# Nanobody substitutions against a Haloferacaceae protein

The target is the tetrapyrrole biosynthesis glutamyl-tRNA reductase dimerisation domain-containing protein from Haloferacaceae.

Target sequence, possibly a single domain: MTDLSPDVHAVLTQLLDEAREHVRAGDSETAYELVETGETVTKNKVPAGELKARLLHGWAELPSLVEHDPAVATEYLQSMQRLLDEQSG

Starting nanobody sequence: EVQLVESGGGLVQAGESLRLSCAASGSISSSPIYGWYRQPPGKQREGVAAILRGDIEVYAESVKGRFAISKANAKNTVYLQMNSLRPEDTAVYYCKVIQRRASYWGQGTQVTVSS

Computed backbone of the complex, before any changes:
Amino acid sequence: MTDLSPDVHAVLTQLLDEAREHVRAGDSETAYELVETGETVTKNKVPAGELKARLLHGWAELPSLVEHDPAVATEYLQSMQRLLDEQSG
Amino acid sequence: EVQLVESGGGLVQAGESLRLSCAASGSISSSPIYGWYRQPPGKQREGVAAILRGDIEVYAESVKGRFAISKANAKNTVYLQMNSLRPEDTAVYYCKVIQRRASYWGQGTQVTVSS
């Protein structure tokens, strides 16, 4: 069983939400930084397992999406949020 | 509107320590994300450390074990304790706060580590 700390869940949720808002606002620089932070939180605080692997894959795909297809990036961030909620809930 | 003022940078020798401070003022949310970033000469800005909700700290691999981020909530101040400094830590260090729908940078403080 994955024991994701409530604080880690909340942090990842905040990072996903803020990244989505900054993509929508056209602030790609902040969006990139939030994605990088999310990757680091995931590496350091998410237990080994399927959730970690899928989140890391998602964080890795996002910089290209933010740059080339912001609408897809916002949908992708939303799908990562659903993944996070599904696995913790 | 948030303003960030960094301090504590300077010239030190390898192996020495510095403590950076970032004083935040203005309309600070209840759950801000504070981060320290650095831009080495001729390189892109990179993340160094962040302190998140629940006082969760994250660090770049290159500084883990040497740097420590902390927060004094009553002063709206974030610190970066930098120990065992190396020449490759030479950079302009920036504080950033990220809030809902807004982010703010400090002006940066120069850290130079000579061998």

All structures and outcomes here are predictions from a structural model, unverified by experiment.

## 1. Arg53His

Binder Arg53 (numbered sequentially along the chain) sits in the CDR2 loop, against target Ala10 and Val11. The predicted change in binding for Arg53His is essentially none, so the starting design remains the parent sequence.

Histidine holds on to target Ala10 but not Val11, while binder Arg100 gains a salt bridge to target Glu21. Position 53 apparently does not require arginine's charge.

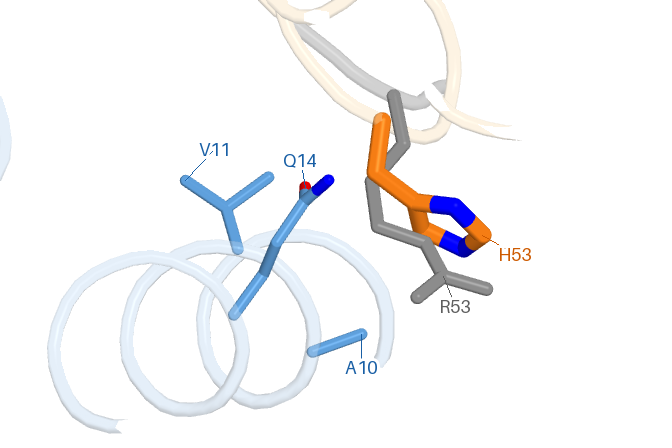
Arg53His beside target Ala10, Val11 and Gln14, with the old side chain gray, the new one orange and target residues blue. Here and below, any dashes link polar atoms that lie close in one sampled model; a bond that most other predictions lack is treated as absent in the text.

## 2. Val58Thr/Ala102Ser

Binder Val58 in CDR2 rests on target Thr40 and Val41, and Ala102 in CDR3 grazes target His22. Here's what the pair does to this binder: it raises predicted affinity. This variant becomes the parent sequence.

Both new residues keep the same partners, and binder Arg100 adds packing and a salt bridge with target Glu21. The hydroxyls may suit partly exposed positions, but the contacts do not show which substitution helps.

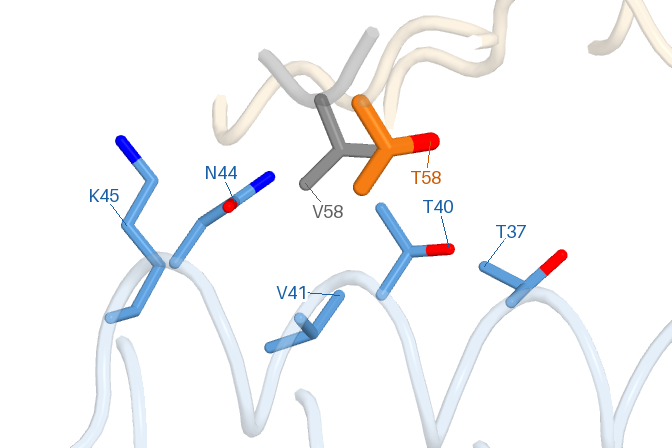
Val58Thr among target Thr37, Thr40, Val41, Asn44 and Lys45.

## 3. Ser31Leu/Arg53Ser

Binder Ser31 in CDR1 makes a backbone hydrogen bond to target Gln14, while binder Arg53 lies along target Ala10, Val11 and Gln14. Our model suggests that the pair hinders recognition of the target, and the parent sequence stays.

Leu31 preserves the backbone bond, but Ser53 only brushes the helix, and binder Arg100 loses its backbone bond to target Glu18. Reduced coverage at position 53 is a plausible cause, though neither substitution is tested alone.

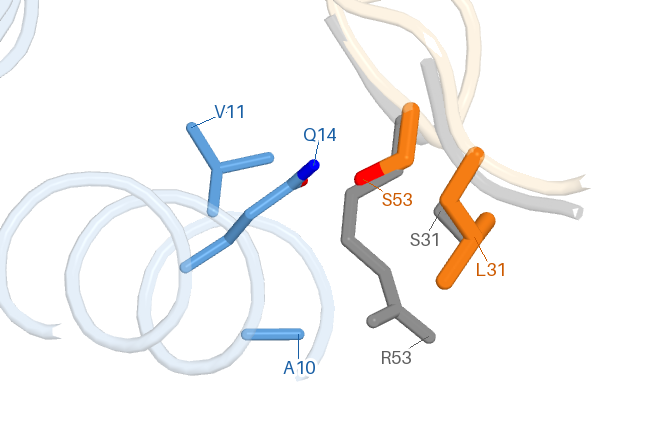
Ser31Leu/Arg53Ser with target Ala10, Val11 and Gln14.

## 4. Arg100Gly

Binder Arg100 in CDR3 forms salt bridges with target Asp17 and Glu21, leans on Glu21, and makes a backbone hydrogen bond to target Glu18. The computed change in binding for Arg100Gly is a large increase, and this variant becomes the parent sequence.

Glycine keeps only the backbone bond. Binder Arg101 takes over from Gln99 in making a backbone bond to target His22, and binder Lys64 loses its hydrogen bond to target Asn44. Glycine's flexibility may let the loop settle with less strain. Exposed salt bridges often contribute little, because forming them means displacing water and immobilising a long side chain.

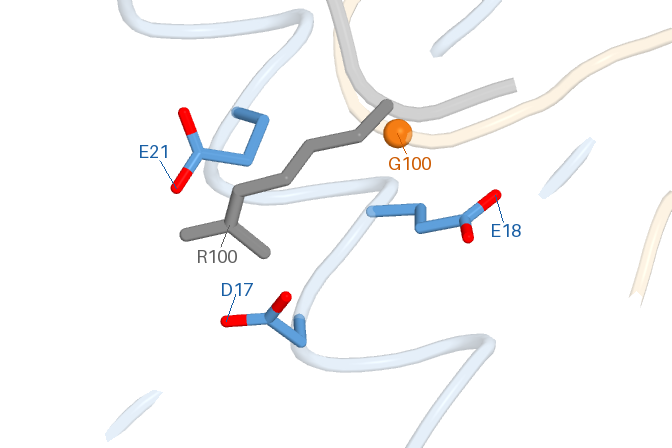
Arg100Gly beside target Asp17, Glu18 and Glu21.

## 5. Ser31Asp/Arg53Gly

Binder Ser31 has its backbone bond to target Gln14, and binder Arg53 covers target Ala10 and Val11. Here's what the pair does in the model: it sharply lowers affinity. The parent sequence is unchanged.

Asp31 retains the bond, but Gly53 hardly reaches target Val11, and binder Arg101 loses its backbone bond to target His22. Uncovering the nonpolar patch may be costly, as may adding a negative charge near an acidic target.

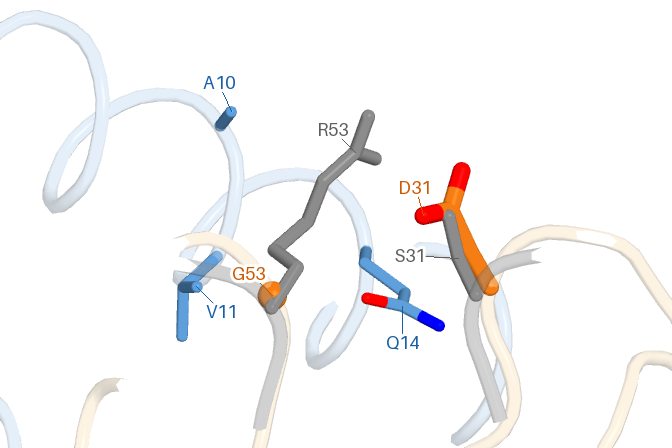
Ser31Asp/Arg53Gly with target Ala10, Val11 and Gln14.

## 6. Ile98Asn/Arg101Lys

In the binder's CDR3, Ile98 contacts target Thr30 and Leu34, while Arg101 forms a salt bridge with target Glu21 and a backbone bond to target His22. Our model suggests that the pair strongly hinders recognition, so it is not carried forward.

Lysine reproduces arginine's contacts, whereas Asn98 keeps target Leu34 but loses Thr30. A polar amide against leucine is the likelier problem, although this variant does not isolate it. New contacts from binder Ile56 and Lys64 to target Lys45 and Asn44, respectively, do not compensate.

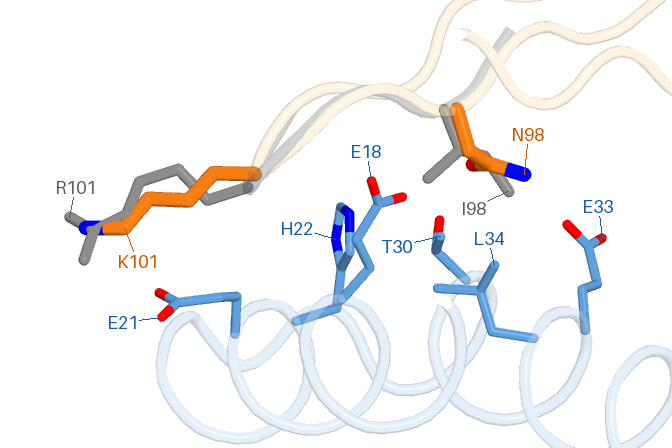
Ile98Asn/Arg101Lys with target Glu21, His22, Thr30 and Leu34.

## 7. Leu52Ile

Binder Leu52 in CDR2 nestles among target Val11, Leu15 and Thr37. The predicted change in binding for Leu52Ile is a large decrease, and the parent sequence keeps leucine.

Isoleucine reaches only target Val11. Binder Ile56 also comes away from target Asp7 and Val8, and binder Asp55 approaches the like-charged target Asp7. Since leucine and isoleucine are isomers, shape probably matters here: branching next to the backbone may shorten the reach and shift the loop.

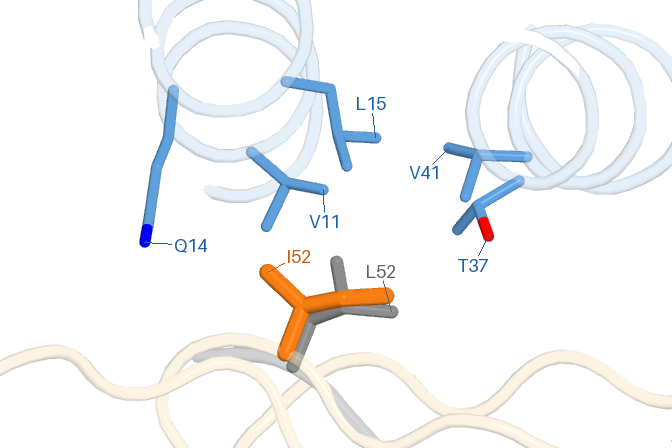
Leu52Ile among target Val11, Gln14, Leu15, Thr37 and Val41.

## 8. Arg53Ser/Gly100Ser

Binder Arg53 rests on target Ala10 and Val11, and binder Gly100 makes a backbone bond to target Glu18. Here's what the pair does to this binder: it greatly lowers expected affinity. Neither substitution is kept.

Ser53 only skims target Val11 and Gln14. Ser100 maintains its bond, but binder Arg101 loses its backbone bond to target His22. A small residue at 53 again accompanies a loss, though removing glycine's flexibility could also contribute.

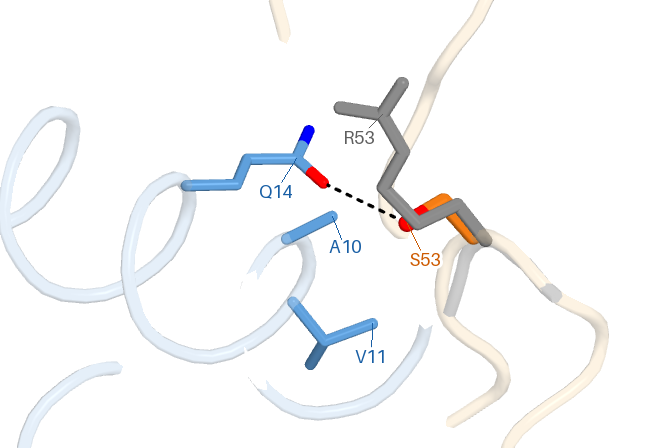
Arg53Ser beside target Ala10, Val11 and Gln14.

## 9. Gly54Phe

Binder Gly54 in CDR2 makes only glancing contact with target Asp7. Our model suggests that Gly54Phe enhances recognition of the target, and this variant becomes the parent sequence.

The new ring spreads over target Asp7, Ala10 and Val11. It takes over the Ala10 and Val11 contacts from binder Arg53, and the Asp7 contact from binder Ile56. A rigid aromatic surface probably covers this largely nonpolar patch better than a flexible arginine does.

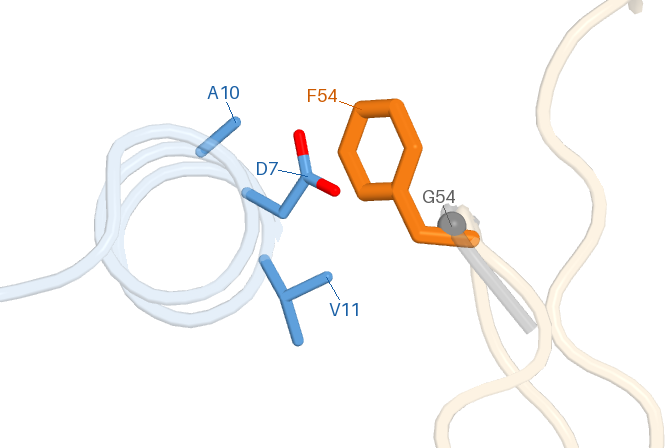
Gly54Phe beside target Asp7, Ala10 and Val11.

## 10. Ser31Asp/Leu52Gly

Binder Ser31 makes its backbone bond to target Gln14, and binder Leu52 spans target Val11, Leu15 and Thr37. The modelled change in binding for the pair is a large decrease, and the parent sequence stands.

The model cannot place this variant reliably, so its contacts are unknown. Removing leucine probably leaves a hydrophobic gap, consistent with the sensitivity seen for Leu52Ile, but Asp31 may share the blame.

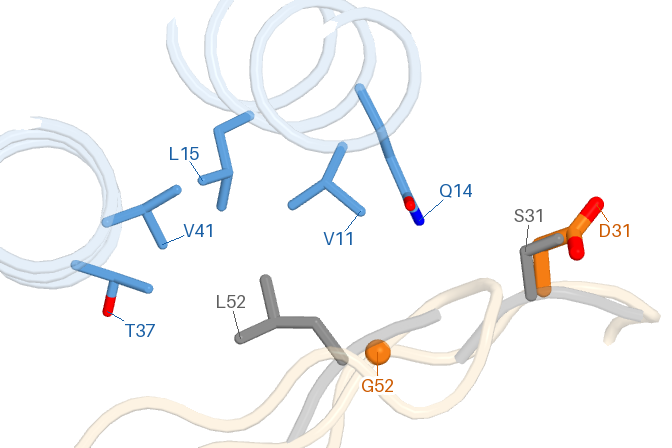
Ser31Asp/Leu52Gly with target Val11, Gln14, Leu15, Thr37 and Val41.

## 11. Arg101Asn

Binder Arg101 lies against target Glu21 and forms a salt bridge with it. Here's what Arg101Asn does to this binder: it leaves predicted affinity about the same. The parent sequence keeps arginine.

Asparagine still touches target Glu21, and both it and binder Ser102 make backbone bonds to target His22. Either these offset the lost salt bridge, or that bridge contributes little.

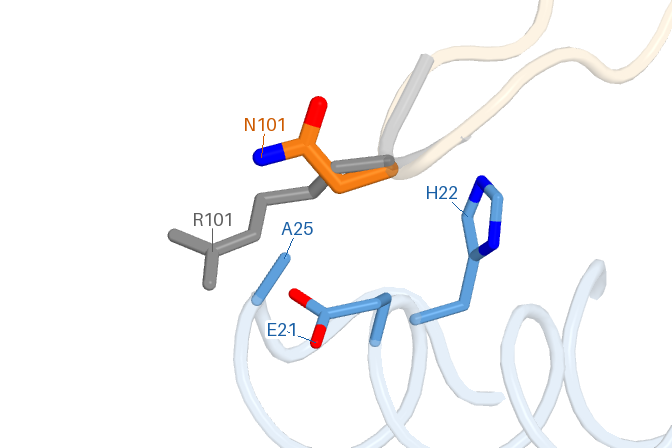
Arg101Asn beside target Glu21, His22 and Ala25.

## 12. Ile33Gly/Ile98Val

Binder Ile33 in CDR1 leans on target Gln14, and binder Ile98 on target Thr30 and Leu34. Our model suggests that the pair severely hinders recognition, and the parent sequence is retained.

No dependable binding arrangement emerges, so contacts cannot explain the result. Both substitutions remove nonpolar bulk, a whole side chain at 33 and a single carbon at 98, which may leave the interface underpacked.

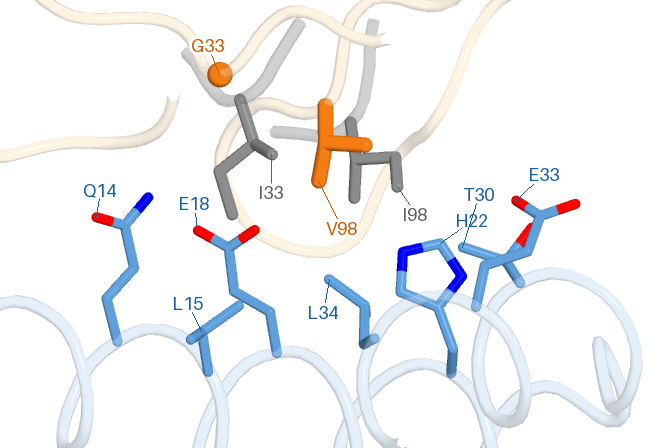
Ile33Gly/Ile98Val laid onto the parent's pose, with target Gln14, Leu15, Thr30 and Leu34.

## 13. Thr58Val

Binder Thr58 now contacts target Thr40, and this substitution restores the starting residue. The computed change in binding for Thr58Val is negligible, so threonine stays in the parent sequence.

Valine touches target Thr40 and Val41, and either of these similarly shaped side chains seems to serve. This hints that Ala102Ser matters in variant 2, although the surrounding sequence has since changed.

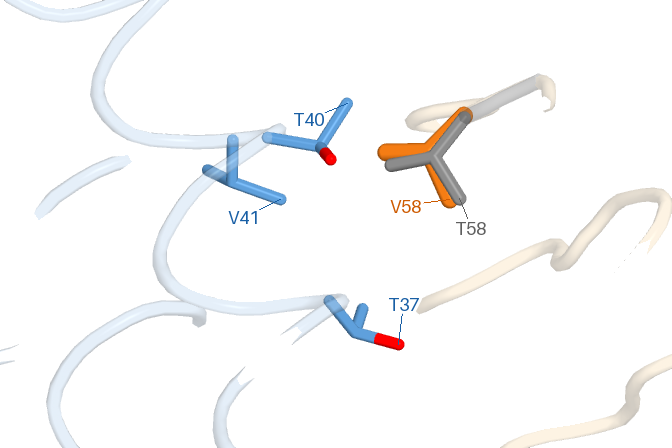
Thr58Val beside target Thr37, Thr40 and Val41.

## 14. Ser31His/Arg101Thr

Binder Ser31 has a backbone bond to target Gln14, and binder Arg101 pairs with target Glu21. Here's what these substitutions do in the model: they keep affinity roughly unchanged. The parent sequence stays.

His31 preserves the bond, as expected for an interaction made through the backbone. Thr101 gives up the salt bridge but stays against target Glu21 and gains a backbone bond to target His22. Both positions appear tolerant, unless opposing effects cancel.

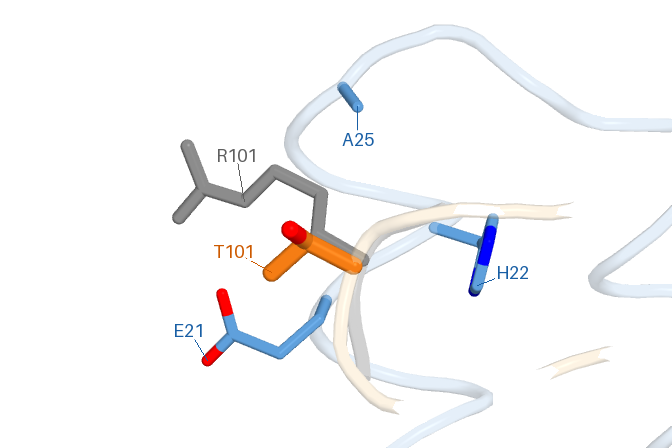
Arg101Thr beside target Glu21, His22 and Ala25.

## 15. Ile33Asn/Lys96Tyr

Binder Ile33 touches target Gln14. Binder Lys96 in CDR3 hydrogen-bonds to target Thr30 and lies along target Glu33, forming a salt bridge. Our model suggests that the pair greatly hinders recognition, and it is not kept.

The nanobody docks differently: Asn33 hydrogen-bonds to target Thr37, while Tyr96 meets target Val11 and bonds to Gln14. The shift suggests that one or both original residues help fix the orientation, and that the new hydrogen bonds do not make up for them.

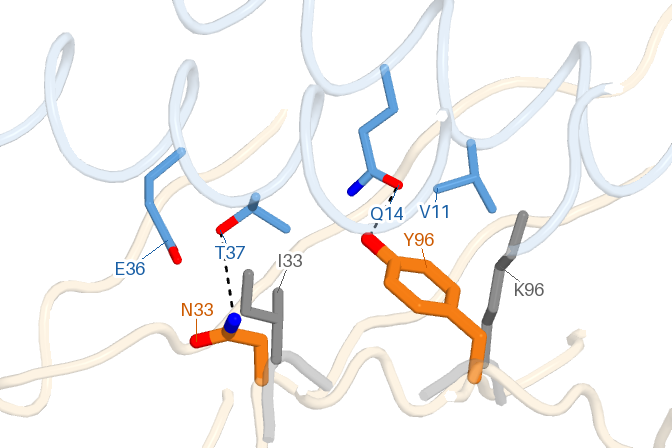
Ile33Asn/Lys96Tyr with target Val11, Gln14, Glu36 and Thr37, the parent binder laid onto the new pose.

## 16. Ile56Val/Gln99Leu

Binder Ile56 in CDR2 sits against target Val8 and Val11, and Gln99 in CDR3 just reaches target Glu18. The predicted change in binding for the pair is a large decrease, and the parent sequence stands.

Val56 loses target Val8, Leu99 finds no consistent partner, and binder Arg53 gains contact with target Gln14. Thinner hydrophobic packing at 56 could explain the loss, as could an effect of Leu99 on CDR3 shape.

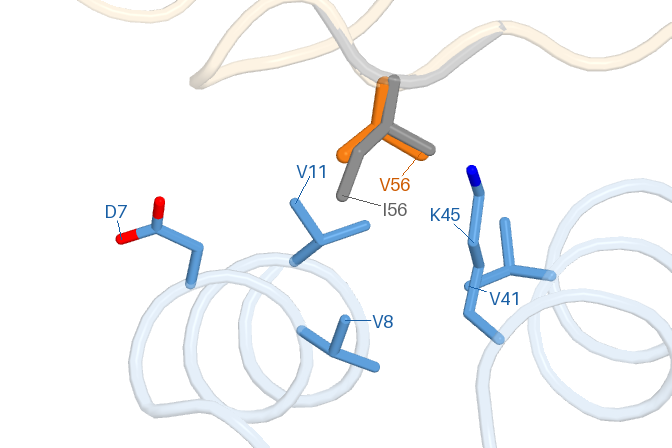
Ile56Val among target Asp7, Val8, Val11, Val41 and Lys45.

## The final design and what the target favors

The best design carries Gly54Phe/Val58Thr/Arg100Gly/Ala102Ser. It is predicted to bind far better than the starting nanobody, with a confidently modelled interface.

Final sequence: EVQLVESGGGLVQAGESLRLSCAASGSISSSPIYGWYRQPPGKQREGVAAILRFDIETYAESVKGRFAISKANAKNTVYLQMNSLRPEDTAVYYCKVIQGRSSYWGQGTQVTVSS

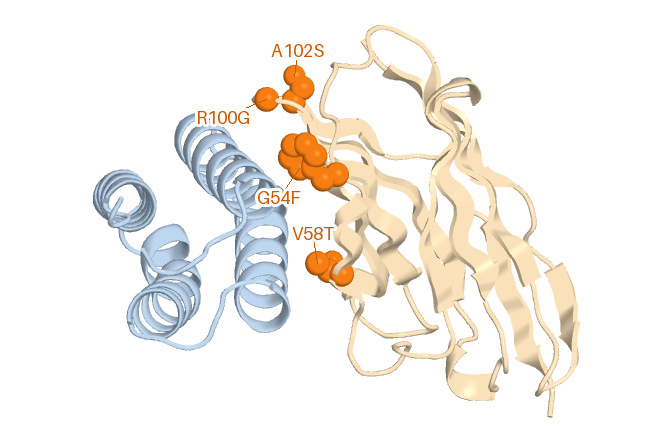
The whole final complex, with the target pale blue, the binder pale orange and side chains that differ from the start as orange spheres.

The predictions favor a CDR2 with closely fitted hydrophobic side chains. Single substitutions support leucine at binder position 52, reaching target Val11, Leu15 and Thr37, and phenylalanine at 54, covering target Asp7, Ala10 and Val11. In CDR3 they favor glycine over arginine at 100, where the final design makes backbone bonds to target Glu18 and His22.

Paired substitutions suggest, less directly, keeping binder Ile56 against target Val8 and Val11, Ile33 against target Gln14, Ile98 against target Thr30 and Leu34, and the positive Lys96 beside target Glu33. Binder Tyr37, Arg45 and Ser103 contact target Glu33, Glu29 and Thr30, respectively, but remain untested. There appears to be room for serine or histidine at binder position 31, valine or threonine at 58, and neutral polar residues at 101.

The predictions argue against isoleucine at 52 and disfavor variants that shrink the interface isoleucines or make them polar. Variants with aspartate at 31 also fare poorly, as do those with a small residue at 53 when Phe54 is absent. Although the target is acidic, the model favors snug nonpolar packing and backbone hydrogen bonds over salt bridges to its Asp17 and Glu21.